Researcher: The target is a DUF4369 domain-containing protein from Pontibacter: MNKALHIVLLLLVFSCNQTEERAHVMEKEHLIKSFDIFTFSIEPGLSREASRDVEISKDGTVYLRLRDNREIKENYKVELDSQSLRKVFLLVDSMNIEALDTVYQDYFDGATYSLLLRNENDEIRTKGMDFPREVQRMLFDLVEIVERQKMIKTSNRHFSTTKDVLQPLPPGYVESKAVLDSL

The starting minibinder is: MSILDYEPEDPEGLKEIALEISKRLKESGEYKVIKLHRFGDMYWALVEKDGKRYYIWFNPETRRVEEKEA

The predicted pose of the binder on its target:
Amino acid sequence: MNKALHIVLLLLVFSCNQTEERAHVMEKEHLIKSFDIFTFSIEPGLSREASRDVEISKDGTVYLRLRDNREIKENYKVELDSQSLRKVFLLVDSMNIEALDTVYQDYFDGATYSLLLRNENDEIRTKGMDFPREVQRMLFDLVEIVERQKMIKTSNRHFSTTKDVLQPLPPGYVESKAVLDSL
Amino acid sequence: MSILDYEPEDPEGLKEIALEISKRLKESGEYKVIKLHRFGDMYWALVEKDGKRYYIWFNPETRRVEEKEA
């Protein structure tokens, strides 16, 4: 079967309505990159949709936290099946996070994102409000993959990306150290 | 007319009020609108004028647009 280019193209061709026997992932240097940990936070701008913190481990364990700003609504644990985990690896590799710049622009109501990708040799951290649209869509796709799994309520935990996306408190409000420490 | 004199027709429409404040601030040319924020039901703007930053928001308790240096 065809080589690394073919493997990537076959995945794209399946999106184009073709039925195809599985391409043959070879031992060549064309493996989809994996990660040890991928952590991200999404803070909606003016939308009332939940803010999300997500951490995905290479073994398919996921922690998901839903928030309204600093108020924790619920914490979940998810175990991804093998098929879903492979889709996650493909999506994260496709984001090309290493090439994303930290972006802070004048936006009136846009969402804010923070990403952390860790592997054996390095850790990549970036944040922004104006990531490319395909990256934003892929982050949404990751959330959908996680949220359509069985989500089991769990205890709260720390996510390294949460503080990067918190909106500031309104005038007259005082930051609580205890609240920040719980995130 | 100053944004501080704006009296919304529906004082319960807090998101719409914030969007109208942003629109009026941009149309005035007096402020640079940096970002709109939400915290619970409260919406507020971060703006810049003459090198200084301000918060501008509609206070639902006083029913007035208020400004505070950031």

Modeller: All structures and binding effects discussed here are computed predictions rather than measurements.

Researcher: The first design makes the binder swaps H37K and M42K. H37 hydrogen-bonds to target Q167 and rests against P168, while M42 contacts target P170. What happens?

Modeller: It scores far below the start, with no reliable placement on the target. Charged lysines may suit this proline-rich loop poorly.

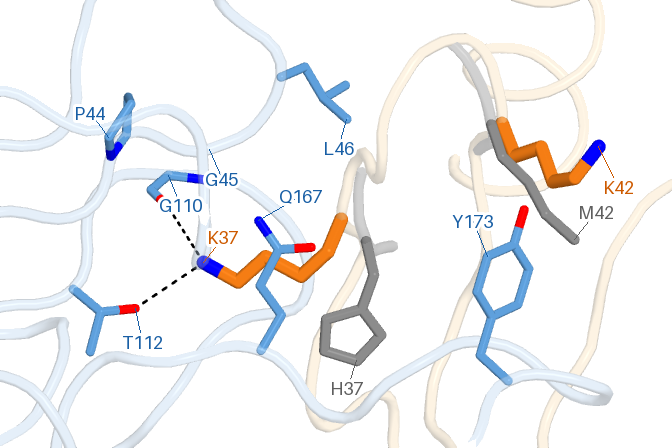
H37K and M42K near target L46, Q167 and Y173, with old side chains gray, new ones orange and target residues blue. Only one of the repeated predictions is pictured each time, with dashes for its possible hydrogen bonds; the description keeps to bonds found in a majority of the models.

Researcher: What about F39N, D41T and Y55H? F39 nestles against target N69, L169, P170 and Y173, D41 forms a salt bridge with target R48, and Y55 meets target P171.

Modeller: The modelled interface deteriorates sharply, leaving the pose uncertain. Losing hydrophobic surface and a charge pair could both contribute.

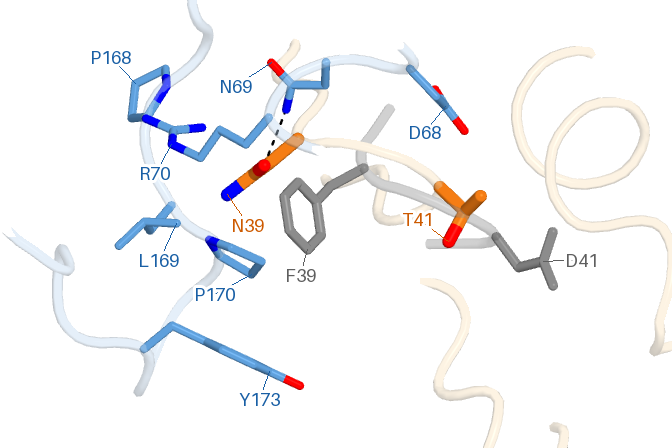
F39N and D41T near target N69, L169, P170 and Y173.

Researcher: And L46F with A70V? Neither binder residue touches the target consistently.

Modeller: It comes out level in the prediction. The replacements make no lasting contact either, so the start remains the running best.

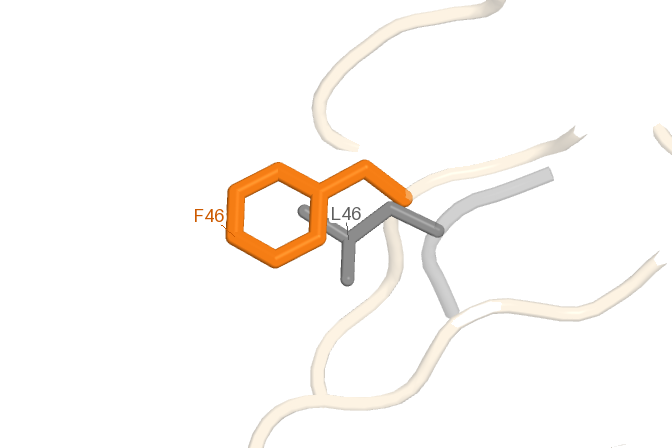
L46F, with no target residue close enough to draw.

Researcher: Next are L36I, R38K and F39L. L36 contacts target L46 and F108, pairing backbones with F108. R38 lies against target L46 and the like-charged R48, forms a salt bridge with D68, and hydrogen-bonds with S47's backbone and Q167. F39 sits by target L169.

Modeller: This is predicted to bind far worse, with no dependable pose. The swaps look conservative, but lysine lacks arginine's flat, multiply hydrogen-bonding tip, and the other two alter packing shapes. Any could be responsible.

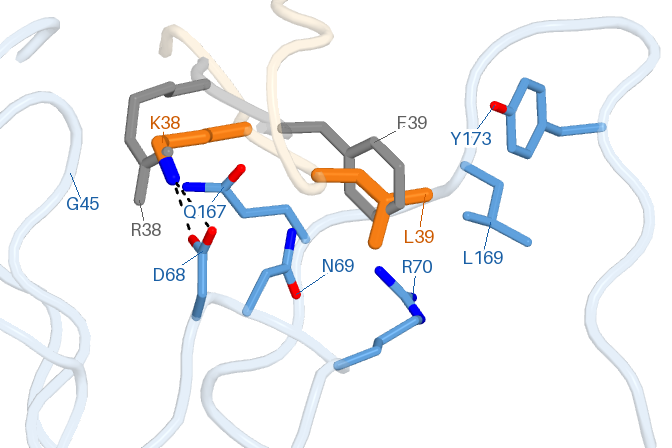
R38K and F39L near target D68, N69, L169 and Y173.

Researcher: How about V33L, R38Y and M42Y? V33 grazes target F108, R38 pairs with target D68, and M42 contacts target P170.

Modeller: It falls far behind in the prediction and finds no clear position. Tyrosine cannot form arginine's salt bridge, a plausible cause.

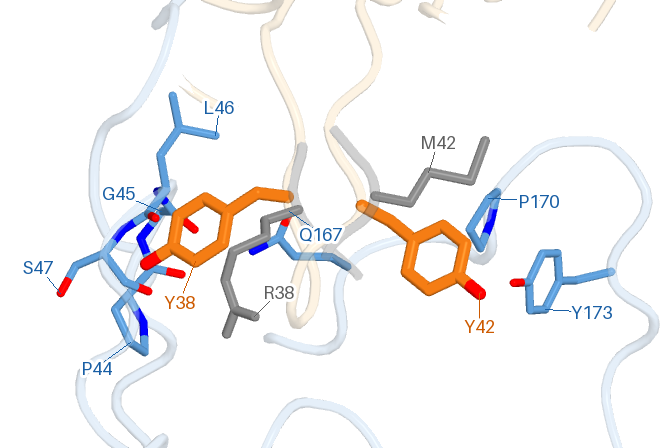
R38Y and M42Y overlaid on the earlier pose, near target L46, S47 and P170.

Researcher: Then L19I, R38D and Y43M? All three original residues lean on target L46, and R38 also reaches D68.

Modeller: The design scores far below the running best, without a trustworthy pose. Aspartate might repel target D68, while the other swaps could disturb the packing around target L46.

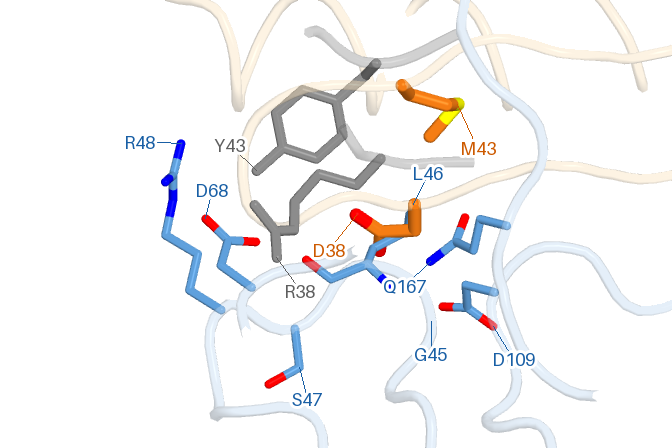
R38D and Y43M overlaid on the earlier pose, near target L46, R48 and D68.

Researcher: What do K26L and L36V do? K26 brushes target F108, and L36 lies against both target L46 and F108.

Modeller: Predicted binding is much worse, and the placement is unresolved. Valine may be too short to bridge those hydrophobic residues, though K26L could also matter.

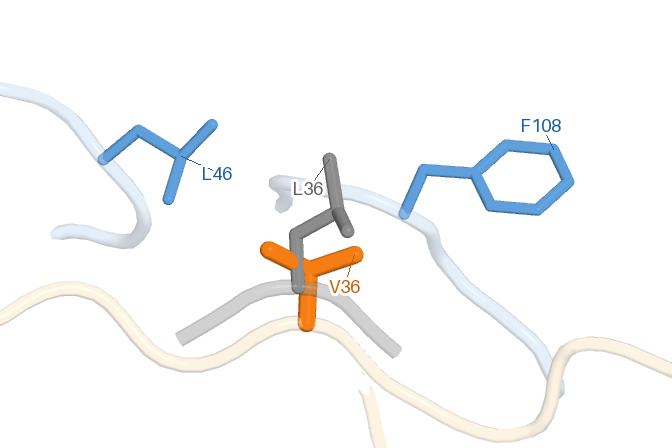
L36V overlaid on the earlier pose, near target L46 and F108.

Researcher: Consider H37N, R38S and F39P. These consecutive strand residues touch target Q167, D68 and L169 respectively.

Modeller: The modelled interface deteriorates severely, and no firm pose emerges. Serine has little reach, and proline lacks the backbone NH that helps hold a sheet together, so both contacts and fold may suffer.

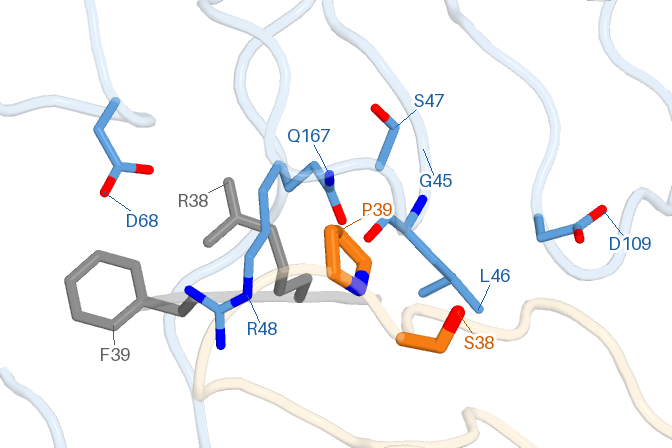
R38S and F39P overlaid on the earlier pose, near target L46, R48 and D68.

Researcher: And A18L with L46F and A70V? None of these binder positions has a lasting target contact.

Modeller: It scores above the start and becomes the running best, carrying all three swaps forward. Binder L18 grazes target L46, while F46 and V70 still make no consistent contact. Those two were neutral together, which points to A18L. Leucine may extend the hydrophobic surface, though so light a touch hardly explains the gain.

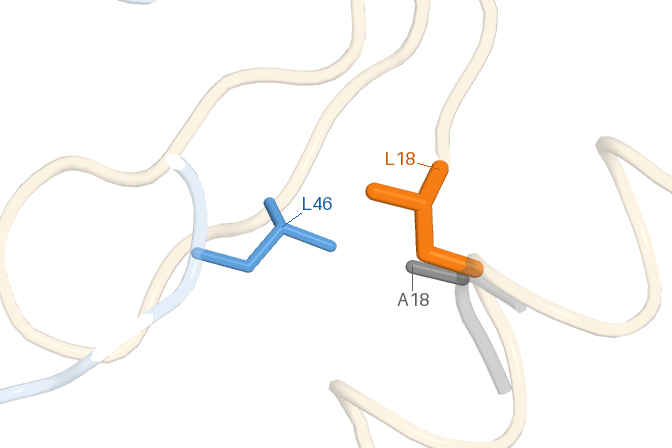
A18L beside target L46.

Researcher: From there, what about K15Y, V33T and Y43K? K15 brushes target L46, V33 brushes target Y107, and Y43 contacts target L46 and hydrogen-bonds to R48.

Modeller: It is predicted to bind much worse, with no settled pose. Y43K may remove aromatic cover from target L46 while putting positive charge near R48.

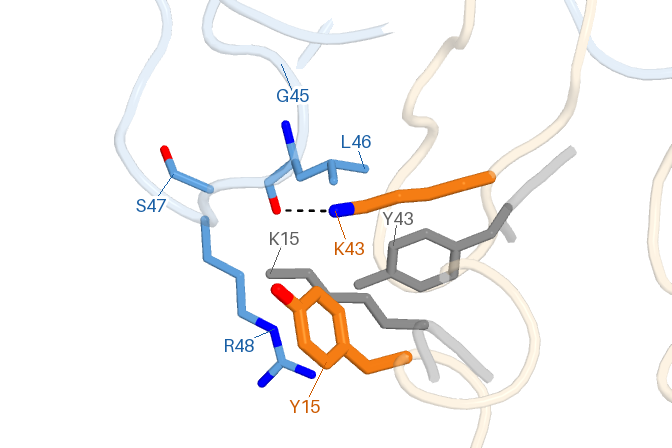
Y43K and K15Y near target L46 and R48.

Researcher: Now L19F, R38Y and K68E? L19 lightly touches target L46, R38 pairs with target D68, and binder K68 skims target P171 and G172.

Modeller: This comes out far behind in the prediction and cannot be placed reliably. R38Y again removes the salt bridge, but its effect is not isolated.

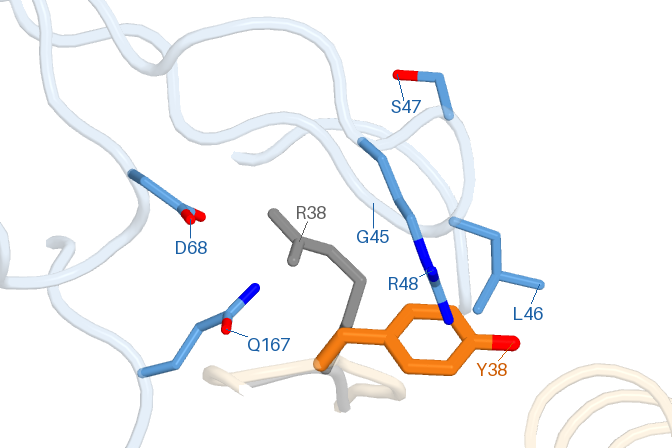
R38Y near target L46, S47, R48 and D68.

Researcher: How do K35I and L36F fare? K35 hydrogen-bonds to target G110's backbone and contacts M129. L36 now touches target L46 and D109.

Modeller: They score far below the running best, with the pose in doubt. Isoleucine's side chain cannot hydrogen-bond, and phenylalanine may fit poorly in leucine's space.

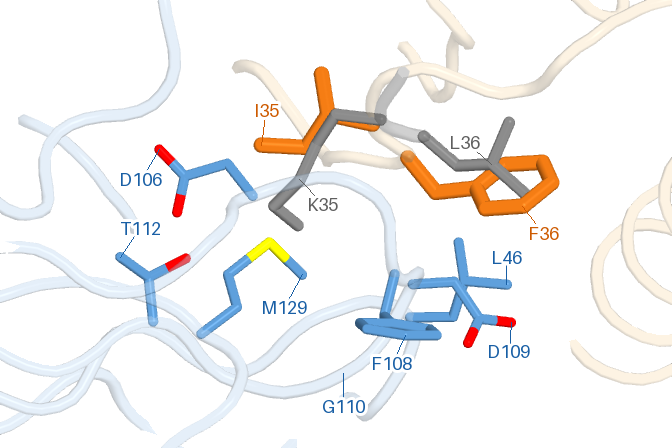
K35I and L36F near target L46, G110 and M129.

Researcher: What of R38L and Y55K? R38 has its bonds to target S47 and D68, and Y55 rests on target P171.

Modeller: The modelled interface deteriorates greatly, leaving no convincing arrangement. Leucine cannot make those side-chain bonds, and lysine offers the proline no ring to stack against, so either may contribute.

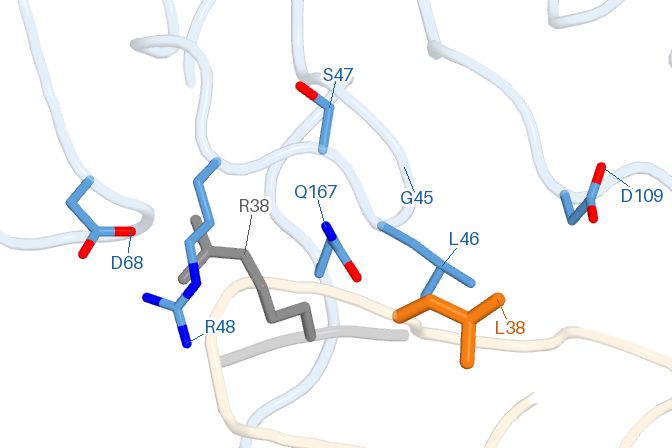
R38L overlaid on the earlier pose, near target S47, R48 and D68.

Researcher: Then K32Y, K35Y and L36R? K32 now has no regular contact, K35 meets target G110 and M129, and L36 meets target L46 and D109.

Modeller: Predicted binding is far worse, and the position is indeterminate. Arginine might bury charge against target L46, while tyrosine may not reproduce K35's hydrogen bond.

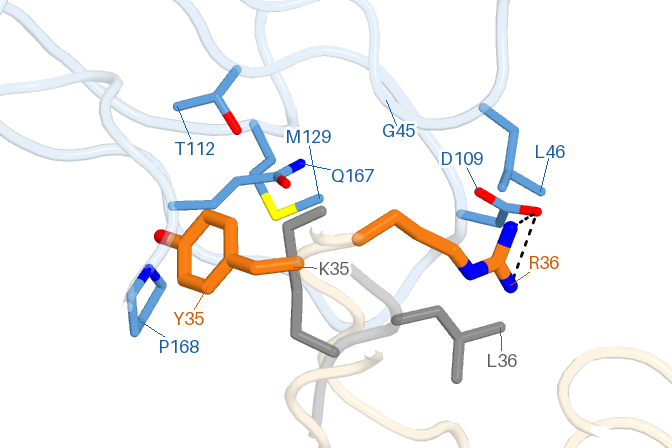
K35Y and L36R near target L46, D109 and M129.

Researcher: And I34V with F39Y? I34 skims target Y107 and F108, while F39 contacts target N69, L169, P170 and Y173.

Modeller: It scores about the same, so neither swap is kept. Both replacements retain their contacts, which suggests that the site around binder position 39 accepts either aromatic ring.

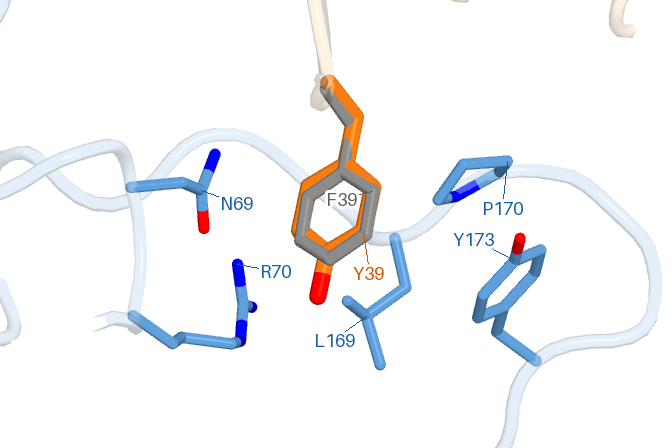
F39Y near target N69, L169, P170 and Y173.

Researcher: What about K26M and W44Y? K26 currently lacks a consistent contact, and W44 lies along target P168, L169, P170 and P171.

Modeller: The design comes out far ahead in the prediction and becomes the running best, keeping both swaps. M26 settles against target F108, while Y44 retains P170 and P171. Binder L19 now rests on target L46, and K35 hydrogen-bonds to the backbones of target E43 and P44. Binder H37 loses target Q167 and P168, and R38 loses Q167.

Methionine probably suits the phenyl ring better than charged lysine, and the smaller tyrosine may let the proline-rich loop resettle. Neither swap can take sole credit.

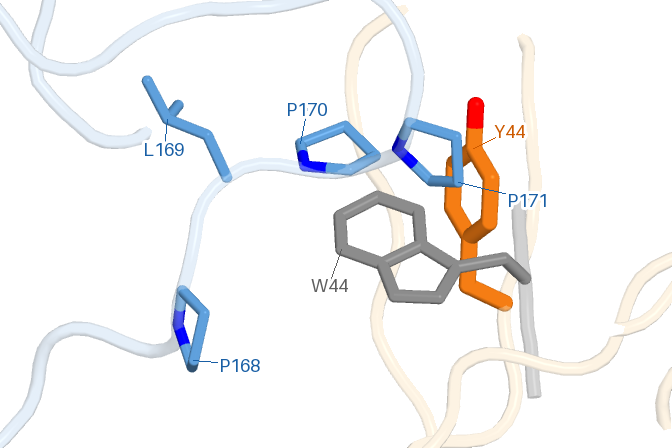
W44Y beside target P168, L169, P170 and P171.

Researcher: On that design, how about L36Q, R38K and Y55K? L36 contacts target L46 and F108. R38 keeps target D68 and now pairs backbones with G45. Y55 hydrogen-bonds to target P168's backbone and lies along P168, P170 and P171.

Modeller: It scores far below the running best, with no credible pose. Polar replacements probably weaken both hydrophobic patches, and lysine may not sustain arginine's bonds.

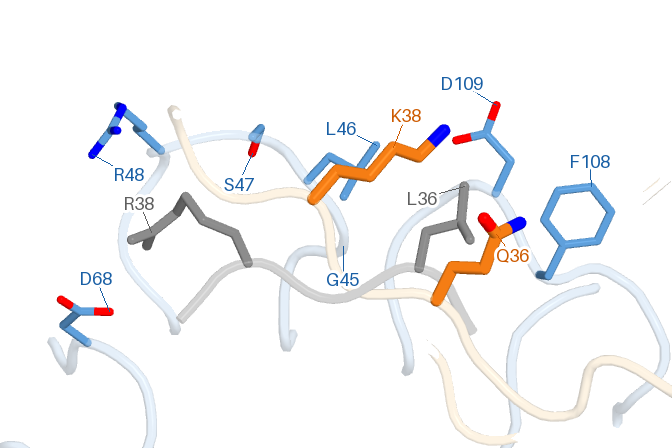
R38K and L36Q overlaid on the earlier pose, near target L46, D68 and F108.

Researcher: And Y55R with K68E? Y55 covers those target prolines, and binder K68 rests against target P171.

Modeller: This is predicted to bind much worse, and its placement is unclear. Arginine may match the prolines less well than an aromatic ring, and glutamate shortens lysine's nonpolar stem while reversing its charge.

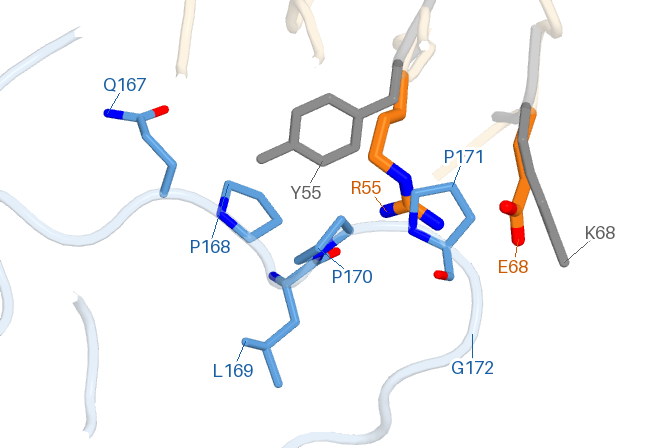
Y55R and K68E overlaid on the earlier pose, near target P168, P170 and P171.

Researcher: Which design is best overall?

Modeller: The one carrying A18L, K26M, W44Y, L46F and A70V. It scores far above the start, with a confidently modelled interface in which binder F46 and V70 now also touch target P168. Its sequence is: MSILDYEPEDPEGLKEILLEISKRLMESGEYKVIKLHRFGDMYYAFVEKDGKRYYIWFNPETRRVEEKEV

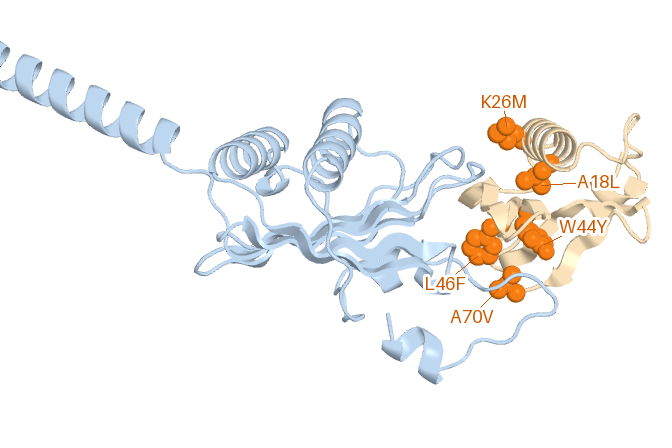
The final complex, with the target pale blue, the binder pale orange and side chains that differ from the start as orange spheres.

Researcher: So what does this target want from a binder?

Modeller: The predictions favor a central binder strand with K35 donating hydrogen bonds to the target backbone, L36 bridging target L46 and F108, and R38 reaching target S47 and D68. Around it, they favor hydrophobic cover from binder L18, L19 and Y43 at target L46, and M26 at target F108, with binder D41 opposite target R48. The target's loop from P168 to Y173 is best met by aromatics: phenylalanine or tyrosine at binder 39, plus Y44, Y55 and W57.

They disfavor replacing L36 or R38, even conservatively, swapping K35 for a hydrophobic residue, or putting charge in place of Y43 or Y55. Those swaps always came with others, so each warning is an inference.